Biochemist: What is the target, and where does the binder sit?

Structural biologist: It is a Microbacteriaceae transcriptional regulator with an XRE-family helix-turn-helix domain, possibly just one domain of the full protein. The binder, a nanobody, is modelled on a largely helical site where small hydrophobic side chains lie among charged ones. Every structure and every effect on binding here comes from computation, not from experiment.

Biochemist: The target sequence is: MSEKDRLMDDASQATASTRPERLWRHLVGEQLRGIRTERGETLRDVAARAAVSPQYLSEIERGHKEPSSEILAALGESLDTTLLDLTNGVADRLRSATASRGEFTLAA

The starting nanobody is: QVQLQESGGGLVQAGGSLRLSCAASGGDISKYRIAWFRQAPGKAREFAAGIFSSSDITDYEDSVKGRFTISRDNAKNTMYLQMNSLKPEDTAVYYCAAMPFGLDGLGPGNNGEMYWGKGTQVTVSS

This is the structural model for those sequences.
């Protein structure tokens, strides 16, 4: 059994009471907000380039709304990031959240 | 490069209606995110309404929601803003804007590049 298979099995057991989809919109929102604040940009400027309201972007960043693929791509483009980089950032946040709950054994 | 030309602005009484048009040339409007922005005297330009090309998803600034409707006609390469129940605070220069899509996430999109029309004045008198 590969190291990857063991980690996937552990993640499956850990999510029996907390489904990964339930965390997704929060991690996506955190990633988008992280990129925006690191760039020093306002909700208004980022949302304008993505053709959405600043309020809608705020709700996405706070995990209150799940953006469609088209809206997520537009926000990524506005923040000068790719869908690949954005999803990698979300995956890193998910790995951190799972590790914080003590559900991974990291290879040392 | 897409070029945008607004029309349909003018003077209207409060409670009235206007329909703005944004005609595009040099590019296919269906390959852009399209939005209307407005700039009131002494204020910053602000988002009013937006529409996505492939799904017809729309979004509106709260102050115009329920009164303004954005739409497009791909056959005419034109976007529209129907403005109903107009109020004096809707007085502004209205700008059409187009933002190109990154198609599949395999590279950076066209960050920050927006193509603007020259604007059309809307004045709502009480």
């Amino acid at each position: 059994m590969s190291e990857k298979d063991r980690l996937m099995d552990d993640a499956s057991q850990a999510t029996a009471s907390t489904r990964p989809e339930r965390l997704w919109r929060h991690l996506v929102g955190e990633q988008l907000r992280g990129i925006r604040t690191e760039r020093g940009e306002t909700l208004r400027d980022v949302a304008a380039r993505a053709a959405v309201s600043p309020q809608y972007l705020s709700e996405i960043e706070r995990g209150h709304k799940e953006p469609s693929s088209e809206i997520l791509a537009a926000l990524g483009e506005s923040l000068d990031t790719t869908l690949l980089d954005l999803t990698n950032g979300v995956a890193d946040r998910l790995r951190s959240a799972t590790a914080s709950r003590g559900e991974f054994t990291l290879a040392a | 490069q897409v070029q945008l030309q607004e029309s349909g602005g003018g003077l209207v009484q409060a409670g009235g209606s206007l329909r703005l048009s944004c005609a595009a040339s040099g590019g296919d409007i269906s390959k852009y995110r399209i939005a209307w922005f407005r700039q009131a005297p002494g204020k910053a330009r602000e988002f009013a309404a937006g529409i996505f090309s492939s799904s017809d998803i729309t979004d509106y600034e709260d102050s115009v929601k329920g009164r303004f409707t954005i739409s497009r006609d791909n056959a005419k390469n034109t976007m529209y803003l129907q403005m109903n129940s107009l109020k004096p605070e809707d007085t502004a220069v209205y700008y059409c804007a187009a933002m190109p899509f990154g198609l599949d996430g395999l590279g950076p999109g066209n960050n920050g590049e927006m193509y603007w029309g020259k604007g059309t004045q809307v004045t709502v008198s009480s």

Numbering runs sequentially along each chain, without an antibody scheme, and each variant is compared with the baseline, the best design so far. What does Asn110→Pro in CDR3 do?

Structural biologist: Asn110 only grazes the target's Glu77. With proline, the modelled interaction gets weaker, so the starting design stays. The variant cannot be placed reliably on the target. Proline may restrict the loop's backbone unfavorably, but there are no contacts to check that against.

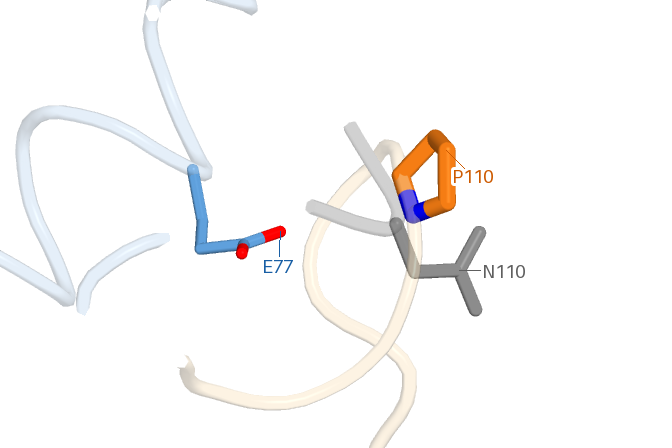
Asn110→Pro beside target Glu77, with the old side chain gray, the new one orange and the target blue. Dashes in these pictures mark polar contacts in a single prediction; some don't hold up in repeat predictions, and the text doesn't count them.

Biochemist: What about Met99→Ile, also in CDR3?

Structural biologist: Met99 rests against the target's Arg49 and Ala51. The mutation is expected to enhance affinity and joins the baseline. Isoleucine only brushes those residues and target Ala48. Further along, the binder's Gly105 gains a backbone-to-backbone hydrogen bond with target Leu83, while its Pro108 loses contact with target Thr82. The shorter, branched side chain may help by changing how the loop settles.

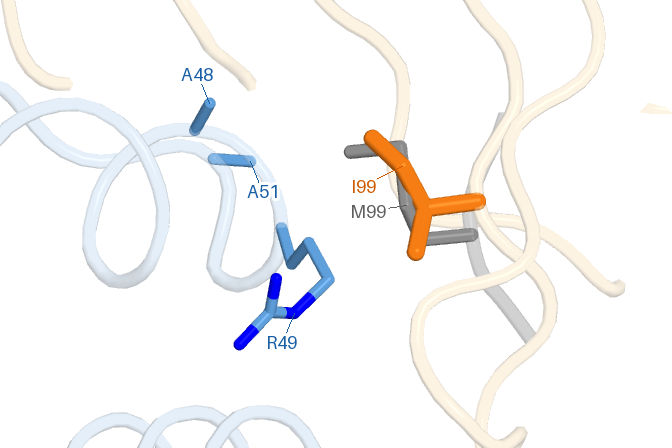
Met99→Ile with target Ala48, Arg49 and Ala51.

Biochemist: And Ile34→Val in CDR1?

Structural biologist: Ile34 has marginal contact with target Ala51. Predicted affinity is about the same, so isoleucine stays. Valine keeps that faint contact, suggesting that the extra carbon contributes little.

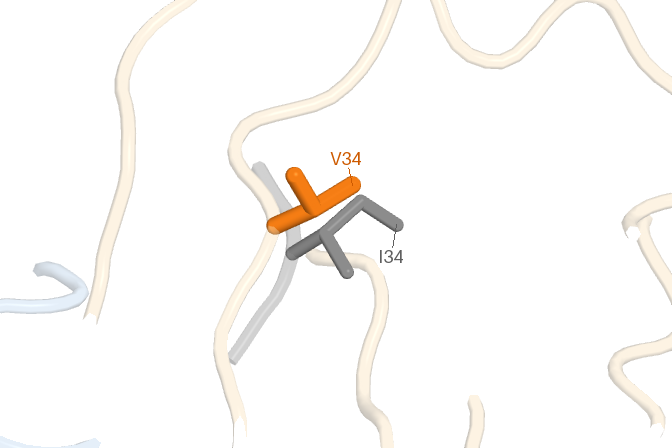
Ile34→Val, with no target residue near enough to be drawn.

Biochemist: How does Gly112→Asp in CDR3 fare?

Structural biologist: Gly112 lies just within reach of target Arg49. Aspartate is expected to reduce affinity and is not kept. It makes no lasting target contact, despite the nearby positive charge. The binder's Asp62, Ile99 and Leu106 gain packing against target Gln55, Ala51 and Leu83, respectively, but hydrogen bonds go missing from binder Ser55 to target Glu70 and from binder Gly105 to target Leu83. That rearrangement may be a poor trade.

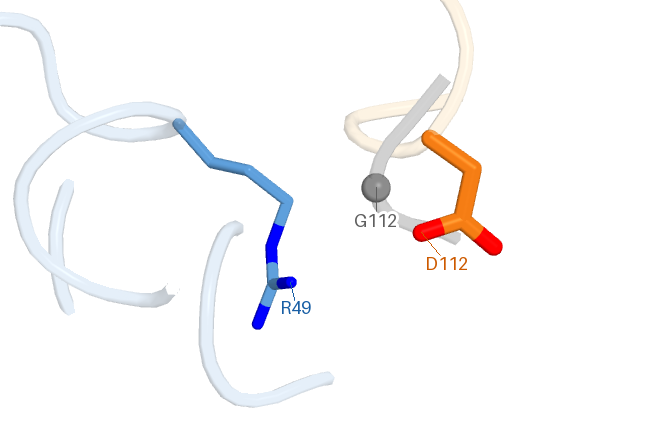
Gly112→Asp beside target Arg49.

Biochemist: What happens with Phe52→Tyr in CDR2?

Structural biologist: The binder's Phe52 lies against the target's Val52, Glu70, Ile71 and Ala74. The modelled interaction gets weaker, and the baseline stands. Tyrosine contacts target Ala51, Val52 and Ile71, while binder Arg33 loses its packing against Ala51 and binder Ser55 its hydrogen bond to Glu70. A polar hydroxyl on an already large ring may suit this mostly hydrophobic patch poorly.

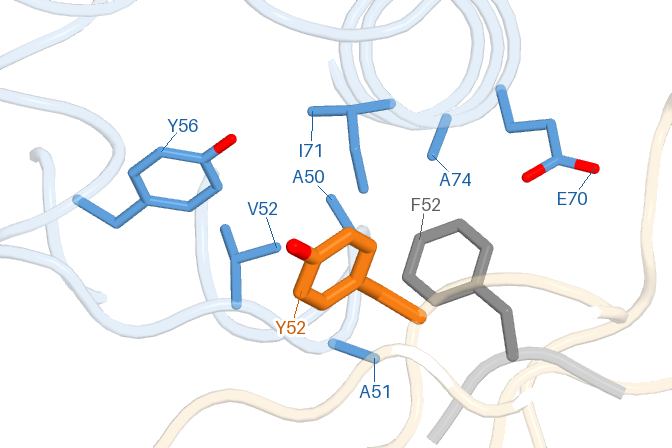
Phe52→Tyr among target residues including Ala51, Val52, Glu70, Ile71 and Ala74.

Biochemist: And Arg33→Met in CDR1?

Structural biologist: Arg33 forms a salt bridge with target Glu77 and leans on target Ala51 and Ala74. Methionine is expected to reduce affinity sharply, so arginine stays. No dependable bound arrangement emerges. Methionine is long but uncharged, which points to the missing salt bridge as a likely cause.

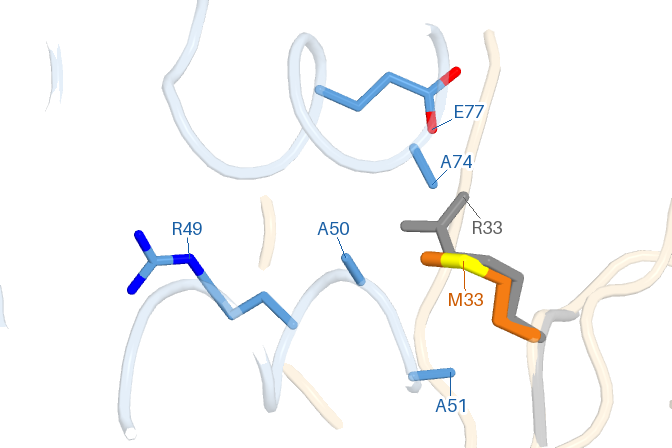
Arg33→Met laid onto the baseline's pose, with target Ala51, Ala74 and Glu77.

Biochemist: What does Gly102→Arg do in CDR3?

Structural biologist: Gly102 hydrogen-bonds to target Glu77 through its backbone. The modelled interaction gets stronger, and Arg102 is carried forward with Ile99. The backbone bond persists, and no new contact explains the gain. A positive charge near the target's acidic Glu77 and Asp80 could help through longer-range attraction.

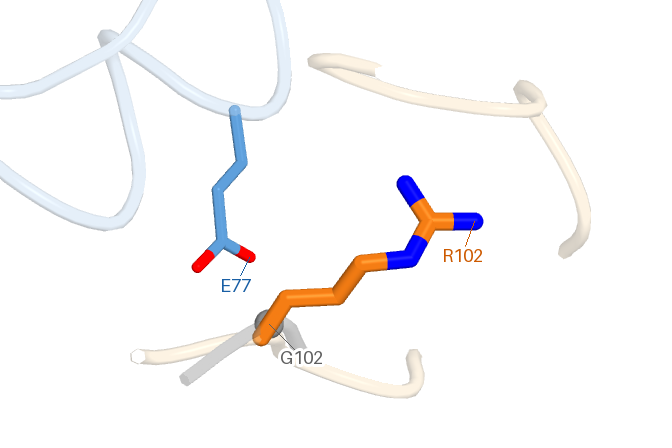
Gly102→Arg beside target Glu77.

Biochemist: How about Gly109→His in the same loop?

Structural biologist: The backbone of Gly109 hydrogen-bonds to target Asp80. Histidine is expected to reduce affinity, so it is dropped. It merely skims target Glu77, the Asp80 bond is gone, and binder Glu61 loses a hydrogen bond to target Gln55. Those lost bonds plausibly account for the cost.

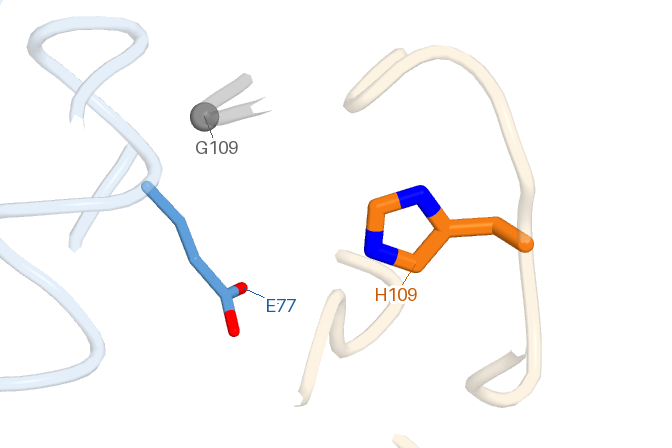
Gly109→His near target Glu77, with the old binder laid onto the new pose.

Biochemist: What about Arg33→Val?

Structural biologist: In this baseline Arg33 still pairs with target Glu77 and contacts Ala51 and Ala74. The modelled interaction gets much weaker, and valine is rejected. The variant's position on the target is uncertain, but a short hydrocarbon presumably supplies neither the reach nor the charge of arginine.

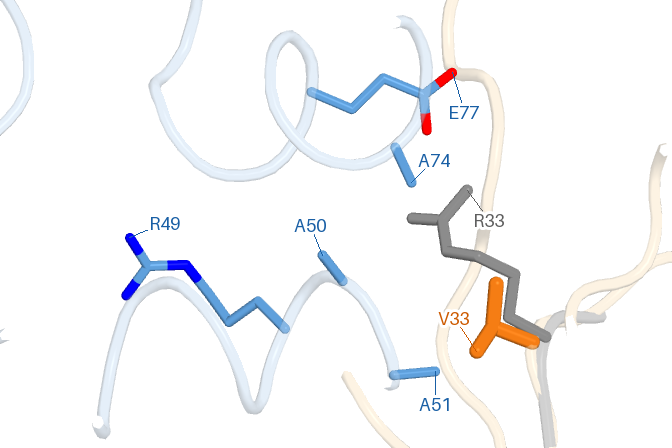
Arg33→Val laid onto the baseline's pose, with target Ala51, Ala74 and Glu77.

Biochemist: And Arg33→Asp?

Structural biologist: This replaces the same arginine, with its salt bridge and alanine contacts. It is expected to reduce affinity greatly, leaving the baseline as it is. Again the complex cannot be modelled with confidence. Aspartate removes the positive charge, as methionine and valine do, and may also repel target Glu77.

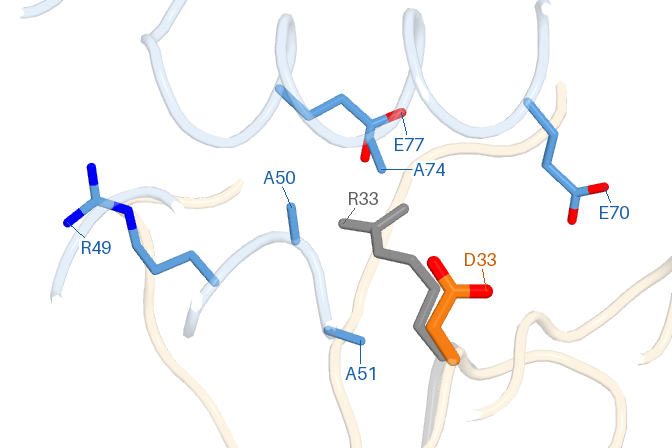
Arg33→Asp laid onto the baseline's pose, with target Ala51, Glu70, Ala74 and Glu77.

Biochemist: What comes of Phe52→Ile?

Structural biologist: The ring still covers the target's Val52, Glu70, Ile71 and Ala74. With isoleucine the modelled interaction gets stronger, making this the new baseline. Ile52 nestles against target Ala51, Val52 and Ile71, and the binder's Ser53 now meets target Glu70. Binder Ser54 and Ser55 lose their hydrogen bonds to Glu70, and binder Arg33 its packing against Ala51. Tyrosine touches the same target residues and shares some of these losses, so the difference probably lies in the fit of a compact, wholly nonpolar side chain.

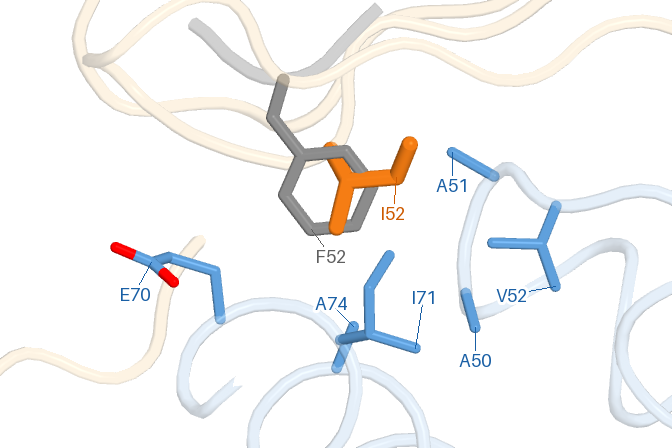
Phe52→Ile among target residues including Ala51, Val52, Glu70, Ile71 and Ala74.

Biochemist: How does Ile99→Ala fare?

Structural biologist: Ile99 now sits against target Arg49. Alanine is expected to reduce affinity substantially, so isoleucine remains. Ala99 hardly reaches Arg49, and a new contact between binder Arg33 and target Ala50 does not compensate. This position seems to need enough bulk to meet the target or support the loop.

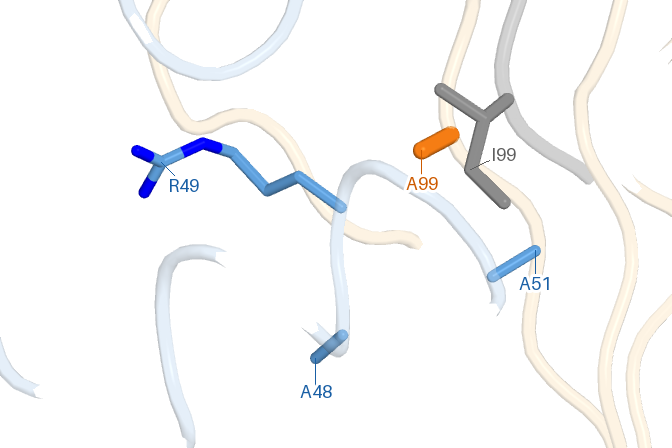
Ile99→Ala with target Ala48, Arg49 and Ala51.

Biochemist: And Leu106→Ala in CDR3?

Structural biologist: Leu106 has a glancing contact with target Thr82. The modelled interaction is essentially unchanged, and leucine stays. Alanine has no persistent target contact, so the larger side chain probably adds little here.

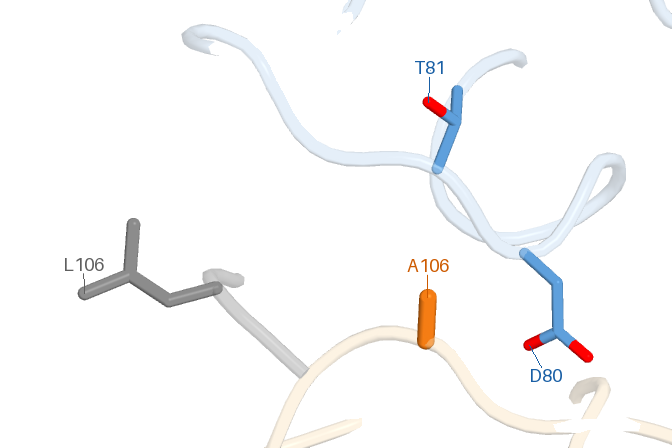
Leu106→Ala near target Asp80 and Thr81, with the old binder laid onto the new pose.

Biochemist: What does Ala35→Tyr in CDR1 do?

Structural biologist: Ala35 lightly touches target Ala51. The modelled interaction becomes far weaker, and the mutation is discarded. There is no trustworthy placement to inspect. One possibility is that the ring has no room, crowding either the target or the binder's own neighboring side chains.

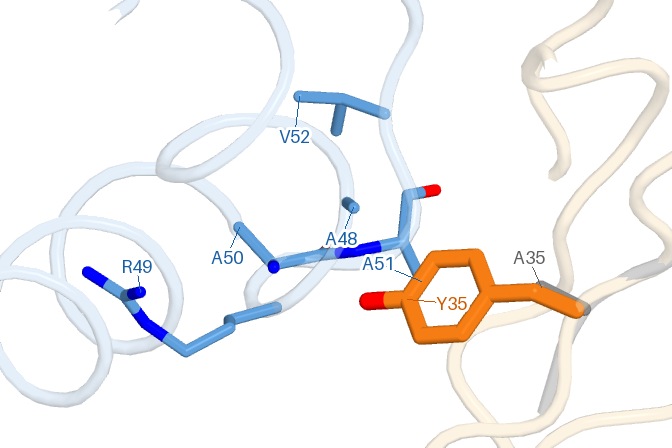
Ala35→Tyr laid onto the baseline's pose, with target Ala48 through Val52.

Biochemist: What about Ser55→Ala in CDR2?

Structural biologist: By now Ser55 only brushes target Glu70. Predicted affinity holds about level, and serine is retained. Alanine makes no consistent target contact. With the serine's hydrogen bond already absent from this baseline, there is probably little left to lose.

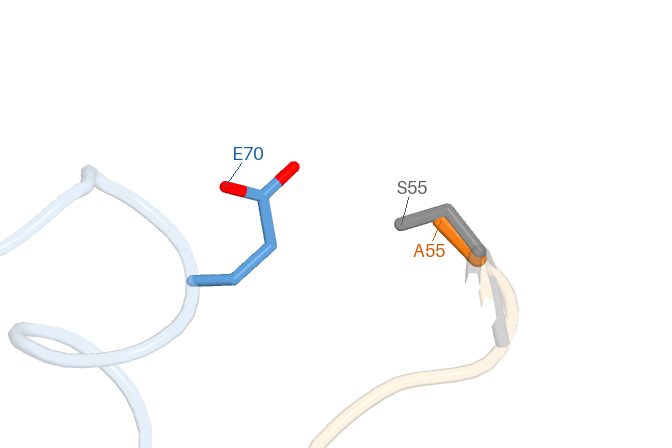
Ser55→Ala beside target Glu70.

Biochemist: And Gly112→Trp?

Structural biologist: Gly112 still grazes target Arg49. Tryptophan is expected to leave affinity much as it is and is not adopted. It does lie against Arg49, and binder Arg102 gains a hydrogen bond to the backbone of target Thr81, but binder Gly109 loses its bond to target Asp80. The gains and the loss may cancel.

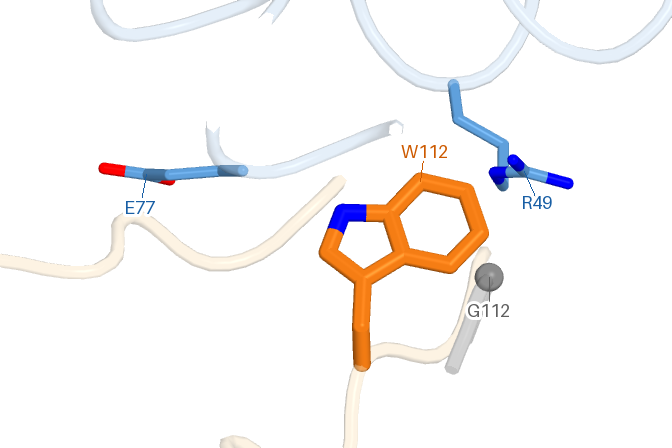
Gly112→Trp near target Arg49 and Glu77, with the old binder laid onto the new pose.

Biochemist: What does Gly112→Asp do on the present baseline?

Structural biologist: The glycine starts from that same faint contact with target Arg49. This time the modelled interaction hardly changes, and glycine stays. Aspartate again finds no stable partner, but the other contacts are undisturbed. Its earlier cost may therefore come from the accompanying rearrangement.

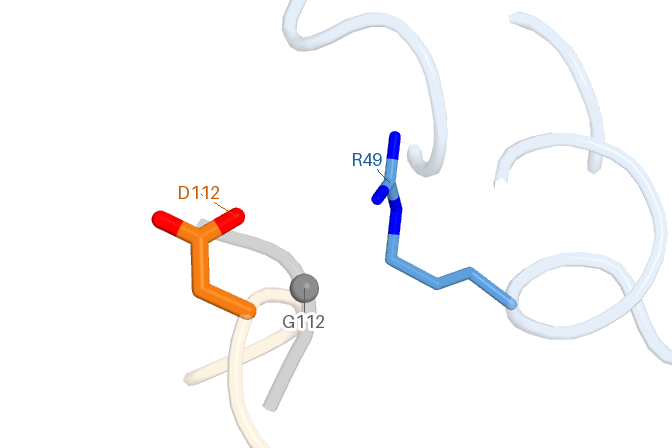
Gly112→Asp next to target Arg49.

Biochemist: How about Phe101→Leu in CDR3?

Structural biologist: Phe101 now makes only slight contact with target Glu77. No real change in affinity is expected, so the baseline is kept. Leucine touches Glu77 just as lightly, while binder Arg33 gains packing against target Ala50 and Ala51. The aromatic ring appears dispensable here.

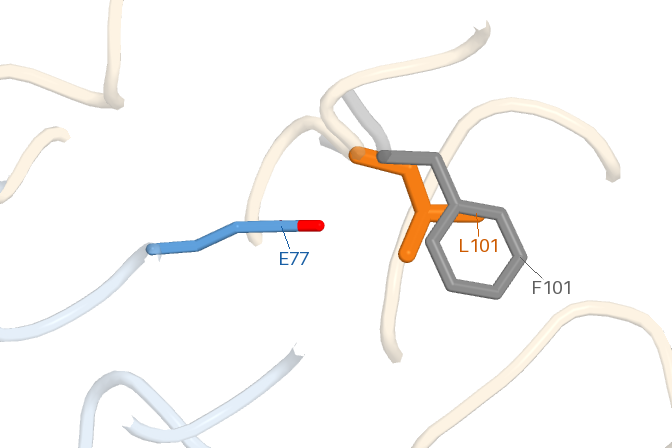
Phe101→Leu beside target Glu77.

Biochemist: And Gly109→His on the present baseline?

Structural biologist: Gly109 has its backbone hydrogen bond to target Asp80. The modelled interaction stays about as strong, and histidine is not taken forward. Here His109 preserves the bond, whereas the earlier histidine variant loses it. That suggests the backbone contact matters more than the side chain.

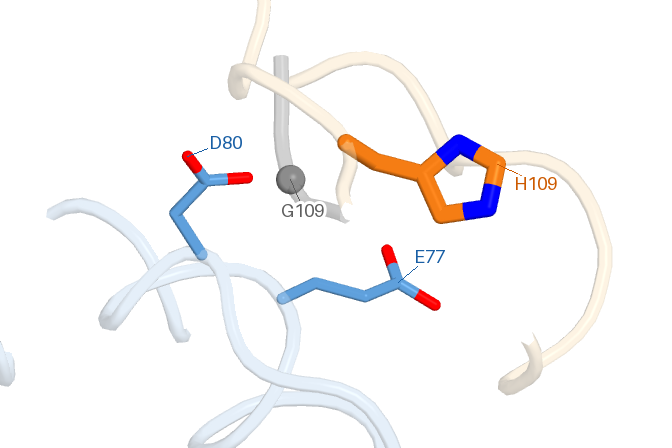
Gly109→His with target Glu77 and Asp80.

Biochemist: Which design comes out best overall?

Structural biologist: The one combining Phe52→Ile, Met99→Ile and Gly102→Arg. Its modelled interaction is far stronger than the starting design's, and its interface is predicted with confidence.

Its sequence is: QVQLQESGGGLVQAGGSLRLSCAASGGDISKYRIAWFRQAPGKAREFAAGIISSSDITDYEDSVKGRFTISRDNAKNTMYLQMNSLKPEDTAVYYCAAIPFRLDGLGPGNNGEMYWGKGTQVTVSS

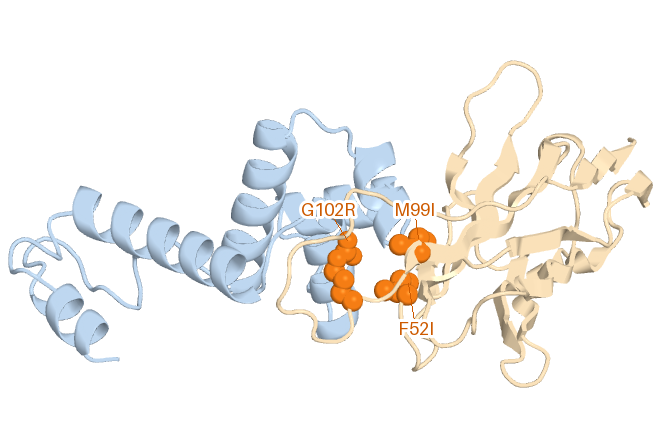
The whole final complex, with the target pale blue, the binder pale orange and the side chains that differ from the start as orange spheres.

Biochemist: So what does this target want from a binder?

Structural biologist: The predictions favor arginine at binder position 33, paired with target Glu77, and another at 102, whose backbone bonds to the same glutamate. They favor isoleucine at 52, against the target's Ala51, Val52 and Ile71, and at 99, against target Arg49. Position 35 appears best left small, and the backbone at 109 best kept bonded to target Asp80.

Other contacts complete the modelled interface, though no variant tests them. Binder Phe37 and Met114 meet target Ala48, binder Phe47 covers target Ala51 through Ser53, and binder Asp59 hydrogen-bonds to target Ser53.

On the binder, the predictions argue against replacing Arg33, putting tyrosine at 35 or 52, shrinking 99 to alanine, or placing proline at 110. Aspartate at 112 and histidine at 109 are neutral or harmful depending on the baseline, and the substitutions tried at 34, 55, 101 and 106 change little. Overall, they favor branched hydrophobic side chains against the target's nonpolar patch and positive charge facing the acidic surface beside it.